A site that mixes exposed greasy side chains with charged and polar ones poses a double problem: a binder must cover the former without leaving the latter short of partners. The target here is an SGNH/GDSL hydrolase family protein from Rhodobacterales.

Target sequence: MRKLHLTLTLVIFAACGPTSRQQDGDILVIGDSVLAWNRSSGGDVGSVIEAELGRDVVSRATFGARISGGGSGFLGSLSIPDQLVAGKWNWVVMNGGANDLGSSCGCTGCEAELDTLISQDATTGAIPDLIAKAQRSGANVLWVGYYQAPESRSFRGCRPFLVDMEQRIAEFARSRQGVSFIDAEDAFDPKARALFAADRTHPSVAGSAVIGRFVAREIARLSAQ

The starting design, a helical minibinder of 82 residues: MSKEEKMFLKLLKAALEEEGYSEEAQEEYLENAEQYYDQMVEVFTPEILEKHLKDPPFEEFEEEDLKKFLKAYKKRWKKKRK

All structures and shifts in binding are computed from predicted interfaces, not measured. Each round alters the best design so far, the baseline.

Is a variant changing leucine 16 to arginine and aspartate 38 to leucine a stronger or weaker binder than the baseline? Weaker, by prediction. Arg16 still meets the target's Leu75 but brings a charge to a greasy contact, a plausible cost. Position 38 only grazes the target either way, and binder Tyr29 loses its hydrogen bond to target Asn99.

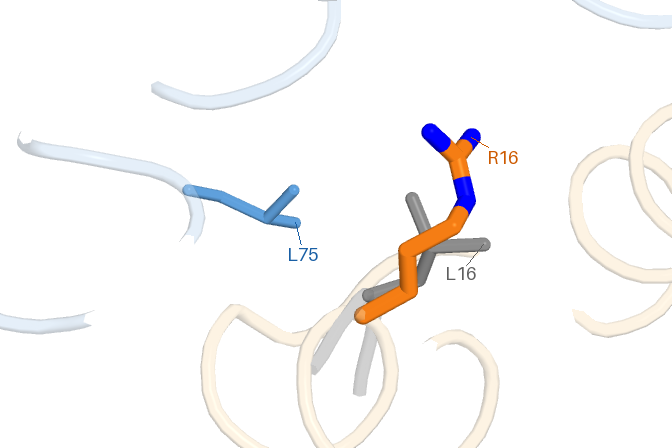
Leucine 16 to arginine beside Leu75, with the old side chain gray, the new one orange and the target blue. Each close-up shows one of several predicted models, with close polar atoms joined by dashes; the discussion ignores those that don't recur across predictions.

Is binding preserved, improved or reduced after changing tyrosine 21 to asparagine and leucine 49 to valine? Greatly reduced, the model predicts. In a binder loop, Tyr21 lies against target Gly102 and Ser103, while binder Leu49 skims target Phe74. Smaller side chains may cover too little, but the variant cannot be placed reliably.

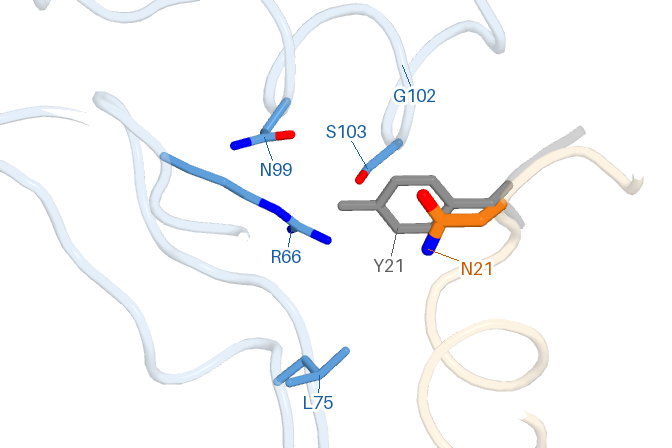
Tyrosine 21 to asparagine, near target Asn99, Gly102 and Ser103.

Does changing glutamate 31 to valine, glutamine 39 to alanine and phenylalanine 58 to leucine undermine what the baseline does well? Yes, predicted binding falls sharply. The changes remove, respectively, a salt bridge to target Arg153, a hydrogen bond to the backbone of target Phe63, and contact with target Phe74. Any of these losses could matter.

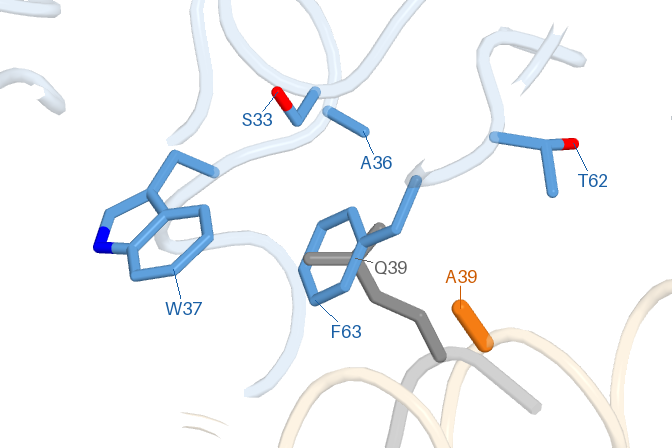
Glutamine 39 to alanine, near target Ala36 and Phe63.

Glutamine 39 to aspartate with methionine 40 to aspartate: gain, loss or wash? A large predicted loss. The original residues, on helix 2, touch the target's Ala36, Phe63 and Phe74. No dependable pose emerges, but burying carboxylates against such nonpolar groups is probably costly.

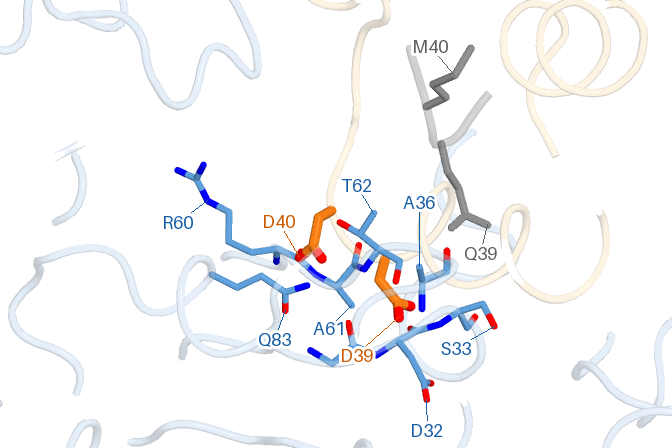
Glutamine 39 and methionine 40 to aspartate, laid onto the earlier pose near target Asp32, Ala36 and Thr62.

Does changing glutamate 28 to valine and phenylalanine 44 to threonine compromise recognition? Yes, modelled recognition suffers. On helix 2, Glu28 hydrogen bonds to target Ser154 and Thr201, which valine's side chain cannot do. Loop residue Thr44 reaches target Phe74 but no longer Leu78. The binder shifts and loses its salt bridges to target Arg153.

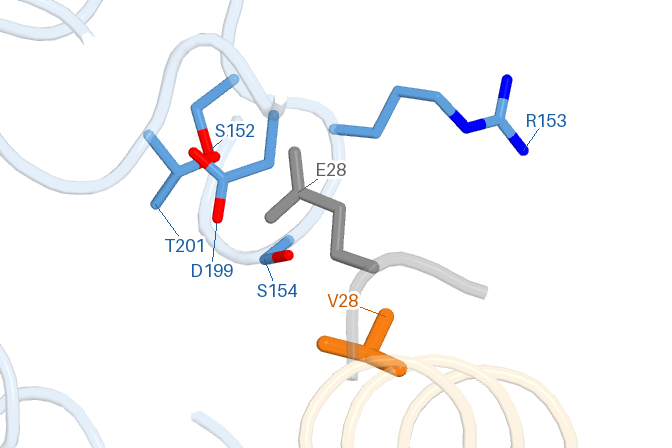
Glutamate 28 to valine, near target Ser154 and Thr201.

Does changing glutamate 19 to leucine and tyrosine 21 to isoleucine make a stronger or weaker binder? Weaker, in the model. This loop gives up its salt bridge to target Arg66 and its contact with target Gly102. The pose moves, drawing binder Ala15 and Leu16 off target Leu75.

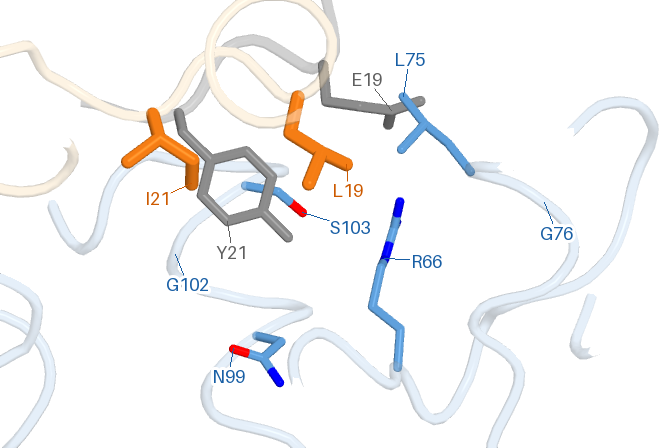
Glutamate 19 to leucine and tyrosine 21 to isoleucine, near target Arg66, Leu75 and Ser103.

Is binding preserved, improved or reduced after changing leucine 49 to methionine and proline 57 to glutamate? Improved, by prediction. On helix 3, Met49 settles against target Phe74, which leucine only brushes. Loop residue Glu57 hydrogen bonds to that residue's backbone, where proline offers no steady contact, and binder Asp55 joins in. Either change could be responsible, and both enter the baseline.

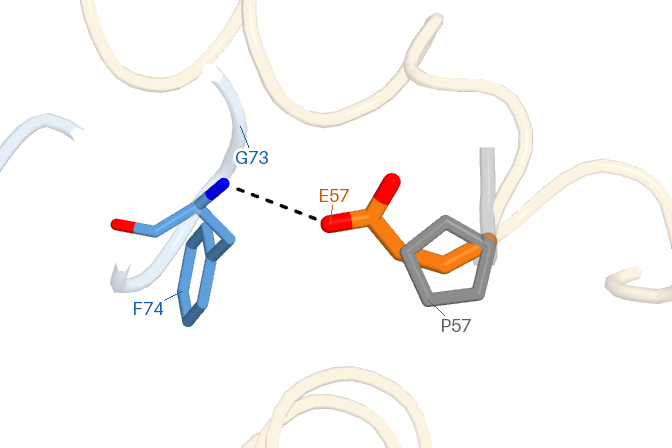
Proline 57 to glutamate, near target Gly73 and Phe74.

Does changing alanine 15 to phenylalanine, glutamate 28 to asparagine and phenylalanine 58 to tryptophan undermine the new baseline? Yes, severely, the model predicts. Asn28 still bonds to target Ser154 but loses Thr201 and the nearby target backbone. The larger rings both touch target Phe74 and may crowd their neighbours, since binder Leu16, Glu19 and Phe44 all lose packing.

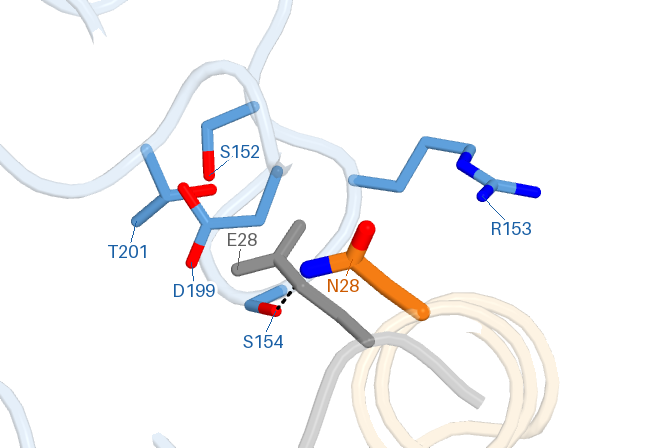
Glutamate 28 to asparagine, near target Arg153, Ser154 and Thr201.

Glutamate 19 to asparagine with glutamate 57 to arginine: gain, loss or wash? A predicted wash, so the baseline stays. Asn19 holds target Arg66 by a hydrogen bond instead of a salt bridge, and Arg57 loses the bond to target Phe74. A new backbone hydrogen bond between binder Gly20 and target Ser103 may compensate.

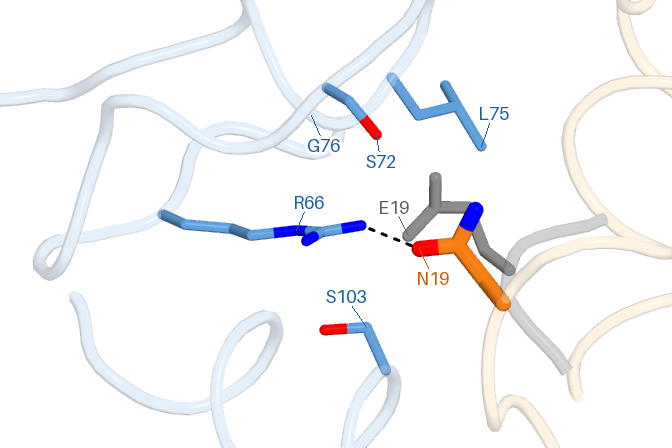
Glutamate 19 to asparagine, near target Arg66 and Ser103.

Does changing glutamate 19 to aspartate and glutamine 35 to glutamate compromise recognition? No, predicted recognition improves, and both are carried forward. The shorter Asp19 keeps the salt bridge to target Arg66, while binder Gly20 and Tyr21 gain hydrogen bonds to target Ser103, Gly102 and Asn99. Glu35 stays against target Trp37 but loses a bond to the backbone of target Asn38. A better-seated loop may explain the gain, though neither change is tested alone.

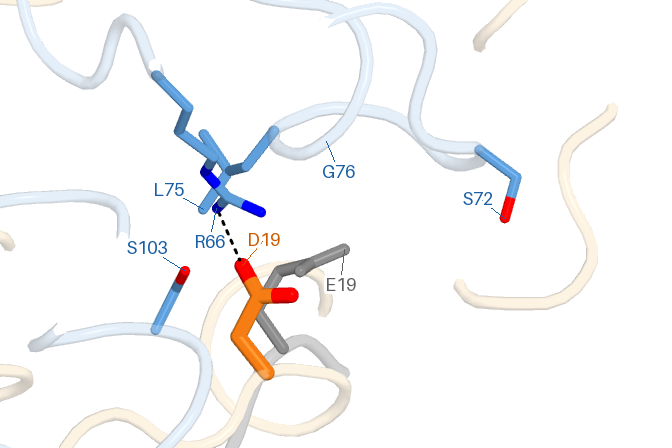
Glutamate 19 to aspartate, near target Arg66, Leu75 and Ser103.

Is the binder stronger or weaker after changing tyrosine 29 to leucine and valine 43 to alanine? Much weaker, as computed. On helix 2, Leu29 touches target Ser154, giving up tyrosine's contact with target Phe63 and its bond to Asn99. Ala43 hardly reaches target Thr62. Both replacements may leave space unfilled.

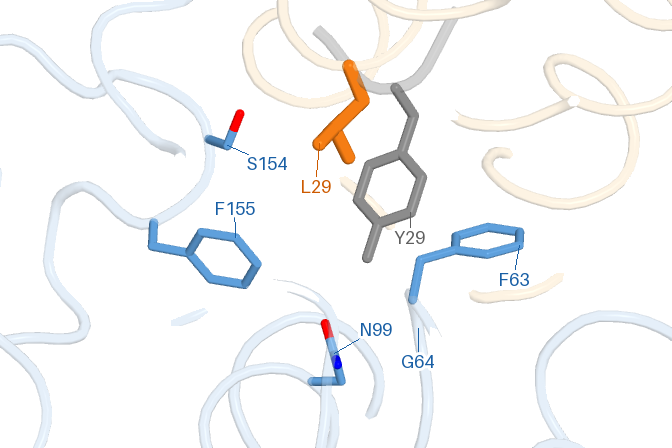
Tyrosine 29 to leucine, near target Phe63, Asn99 and Ser154.

Is binding preserved, improved or reduced after changing methionine 49 to tryptophan and arginine 81 to threonine? Reduced, in the prediction. Trp49 still meets target Phe74, and position 81 has no lasting contact either way, so local contacts explain little. Farther off, binder Gly20 and Tyr21 lose hydrogen bonds to target Ser103 and Asn99.

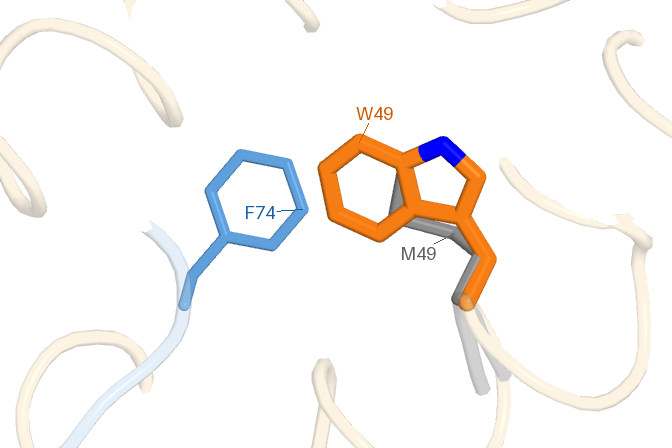
Methionine 49 to tryptophan, beside target Phe74.

Does changing tyrosine 21 to isoleucine and glutamate 28 to tyrosine undermine the baseline? Yes, expected binding drops steeply. The variant has no trustworthy pose. Isoleucine lacks a hydroxyl to offer target Asn99, and tyrosine probably fits poorly where glutamate bonds to target Ser154 and Thr201.

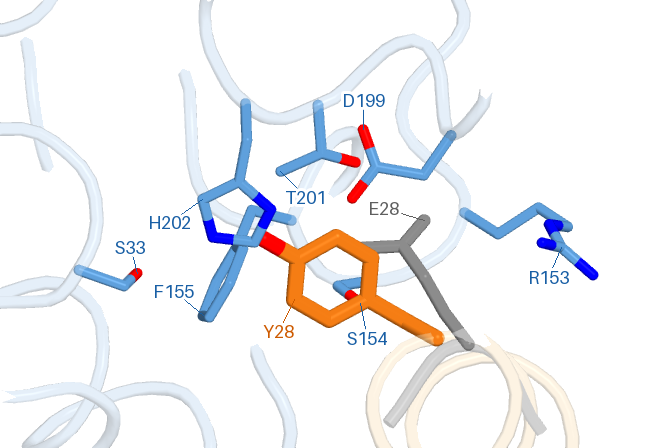
Glutamate 28 to tyrosine, laid onto the earlier pose near target Ser154, Asp199 and Thr201.

Glutamate 28 to tyrosine, now with glutamate 35 to valine: gain, loss or wash? A computed loss. The binder shifts, and Tyr28 leaves glutamate's polar partners for target Phe63, Phe155 and Asn99. Val35 touches target Trp37 and Phe63, but binder Asp19 loses its salt bridge to target Arg66. The new contacts apparently fail to make up for the old.

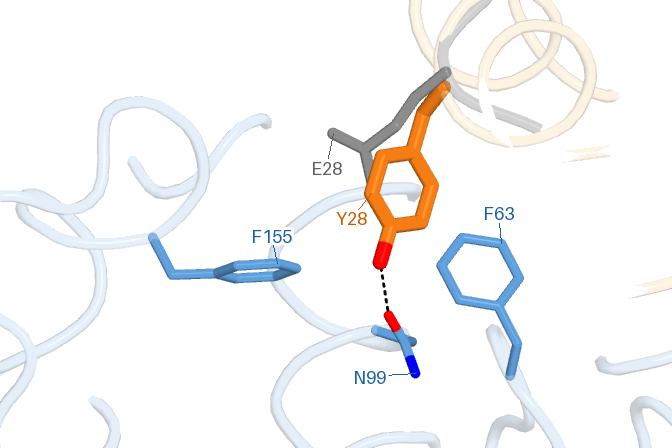
Glutamate 28 to tyrosine, with the old binder laid onto the new pose near target Phe63, Asn99 and Phe155.

Does changing glutamate 18 to aspartate, aspartate 19 to glutamate and tyrosine 29 to tryptophan compromise recognition? No, modelled recognition improves, and all three join the baseline. Trp29 forgoes the bond to target Asn99 but spans target Phe63, Gly64 and Leu75. Glu19 keeps its salt bridge and regains target Leu75, while position 18 makes no stable contact. The broader ring plausibly helps, although its share is not isolated.

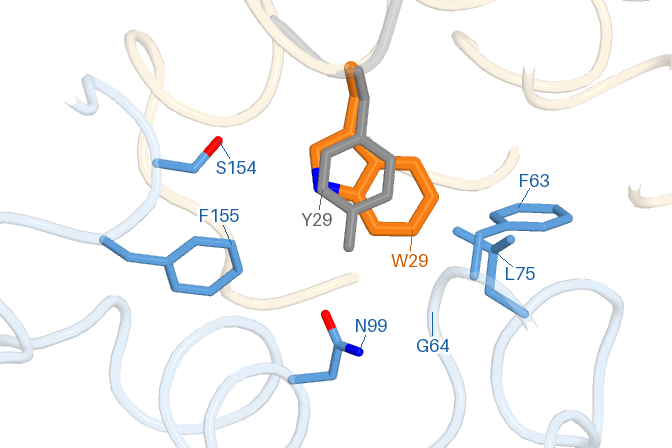
Tyrosine 29 to tryptophan, near target Phe63, Gly64 and Leu75.

Does changing glutamate 28 to aspartate and methionine 40 to glycine give a stronger or weaker binder? Far weaker, by prediction. Asp28 keeps the charge but seems too short to bond to target Thr201 or the nearby backbone. Gly40 abandons target Phe63 and Phe74 and may loosen helix 2, and the pose shifts.

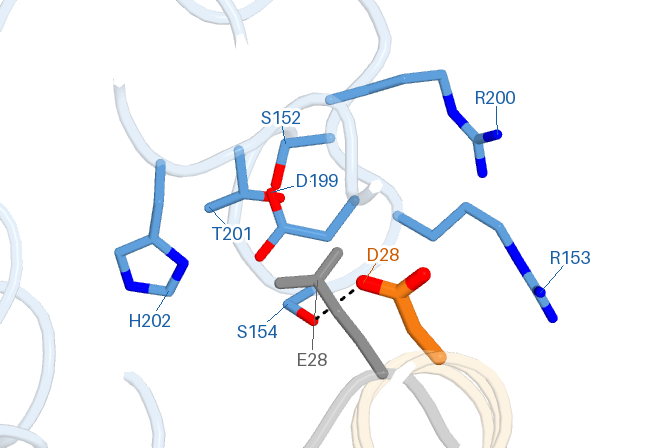
Glutamate 28 to aspartate, near target Arg153, Ser154 and Thr201.

The best design comes from round fifteen and is predicted to bind far better than the start, with a confidently modelled interface. Its net changes are glutamate 18 to aspartate, tyrosine 29 to tryptophan, glutamine 35 to glutamate, leucine 49 to methionine and proline 57 to glutamate.

Its sequence: MSKEEKMFLKLLKAALEDEGYSEEAQEEWLENAEEYYDQMVEVFTPEIMEKHLKDPEFEEFEEEDLKKFLKAYKKRWKKKRK

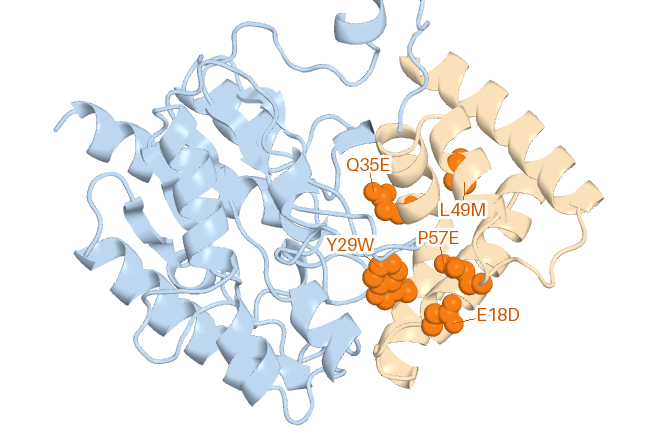
The final complex, with the target pale blue, the binder pale orange and side chains that differ from the start as orange spheres.

The predictions favor a binder that surrounds the target's Phe63, Phe74 and Leu75 with nonpolar side chains: a broad aromatic at binder position 29, methionines at 40 and 49, leucine at 16 and phenylalanines at 44 and 58. Around that patch they favor polar groups with suitable reach: glutamate at 28 for target Ser154 and Thr201, an acid at 19 for target Arg66, tyrosine at 21 for target Asn99 and Gly102, and acids along helix 2 for target Arg153. Binder Gln39 and Glu57 add hydrogen bonds to the target's backbone.

Because changes always come in groups, each single preference is an inference. Taken together, the predictions argue against replacing binder Glu28 or Tyr21, putting charge at 16 or 40, shrinking the nonpolar contacts, or assuming that a bigger ring helps at 15, 49 or 58.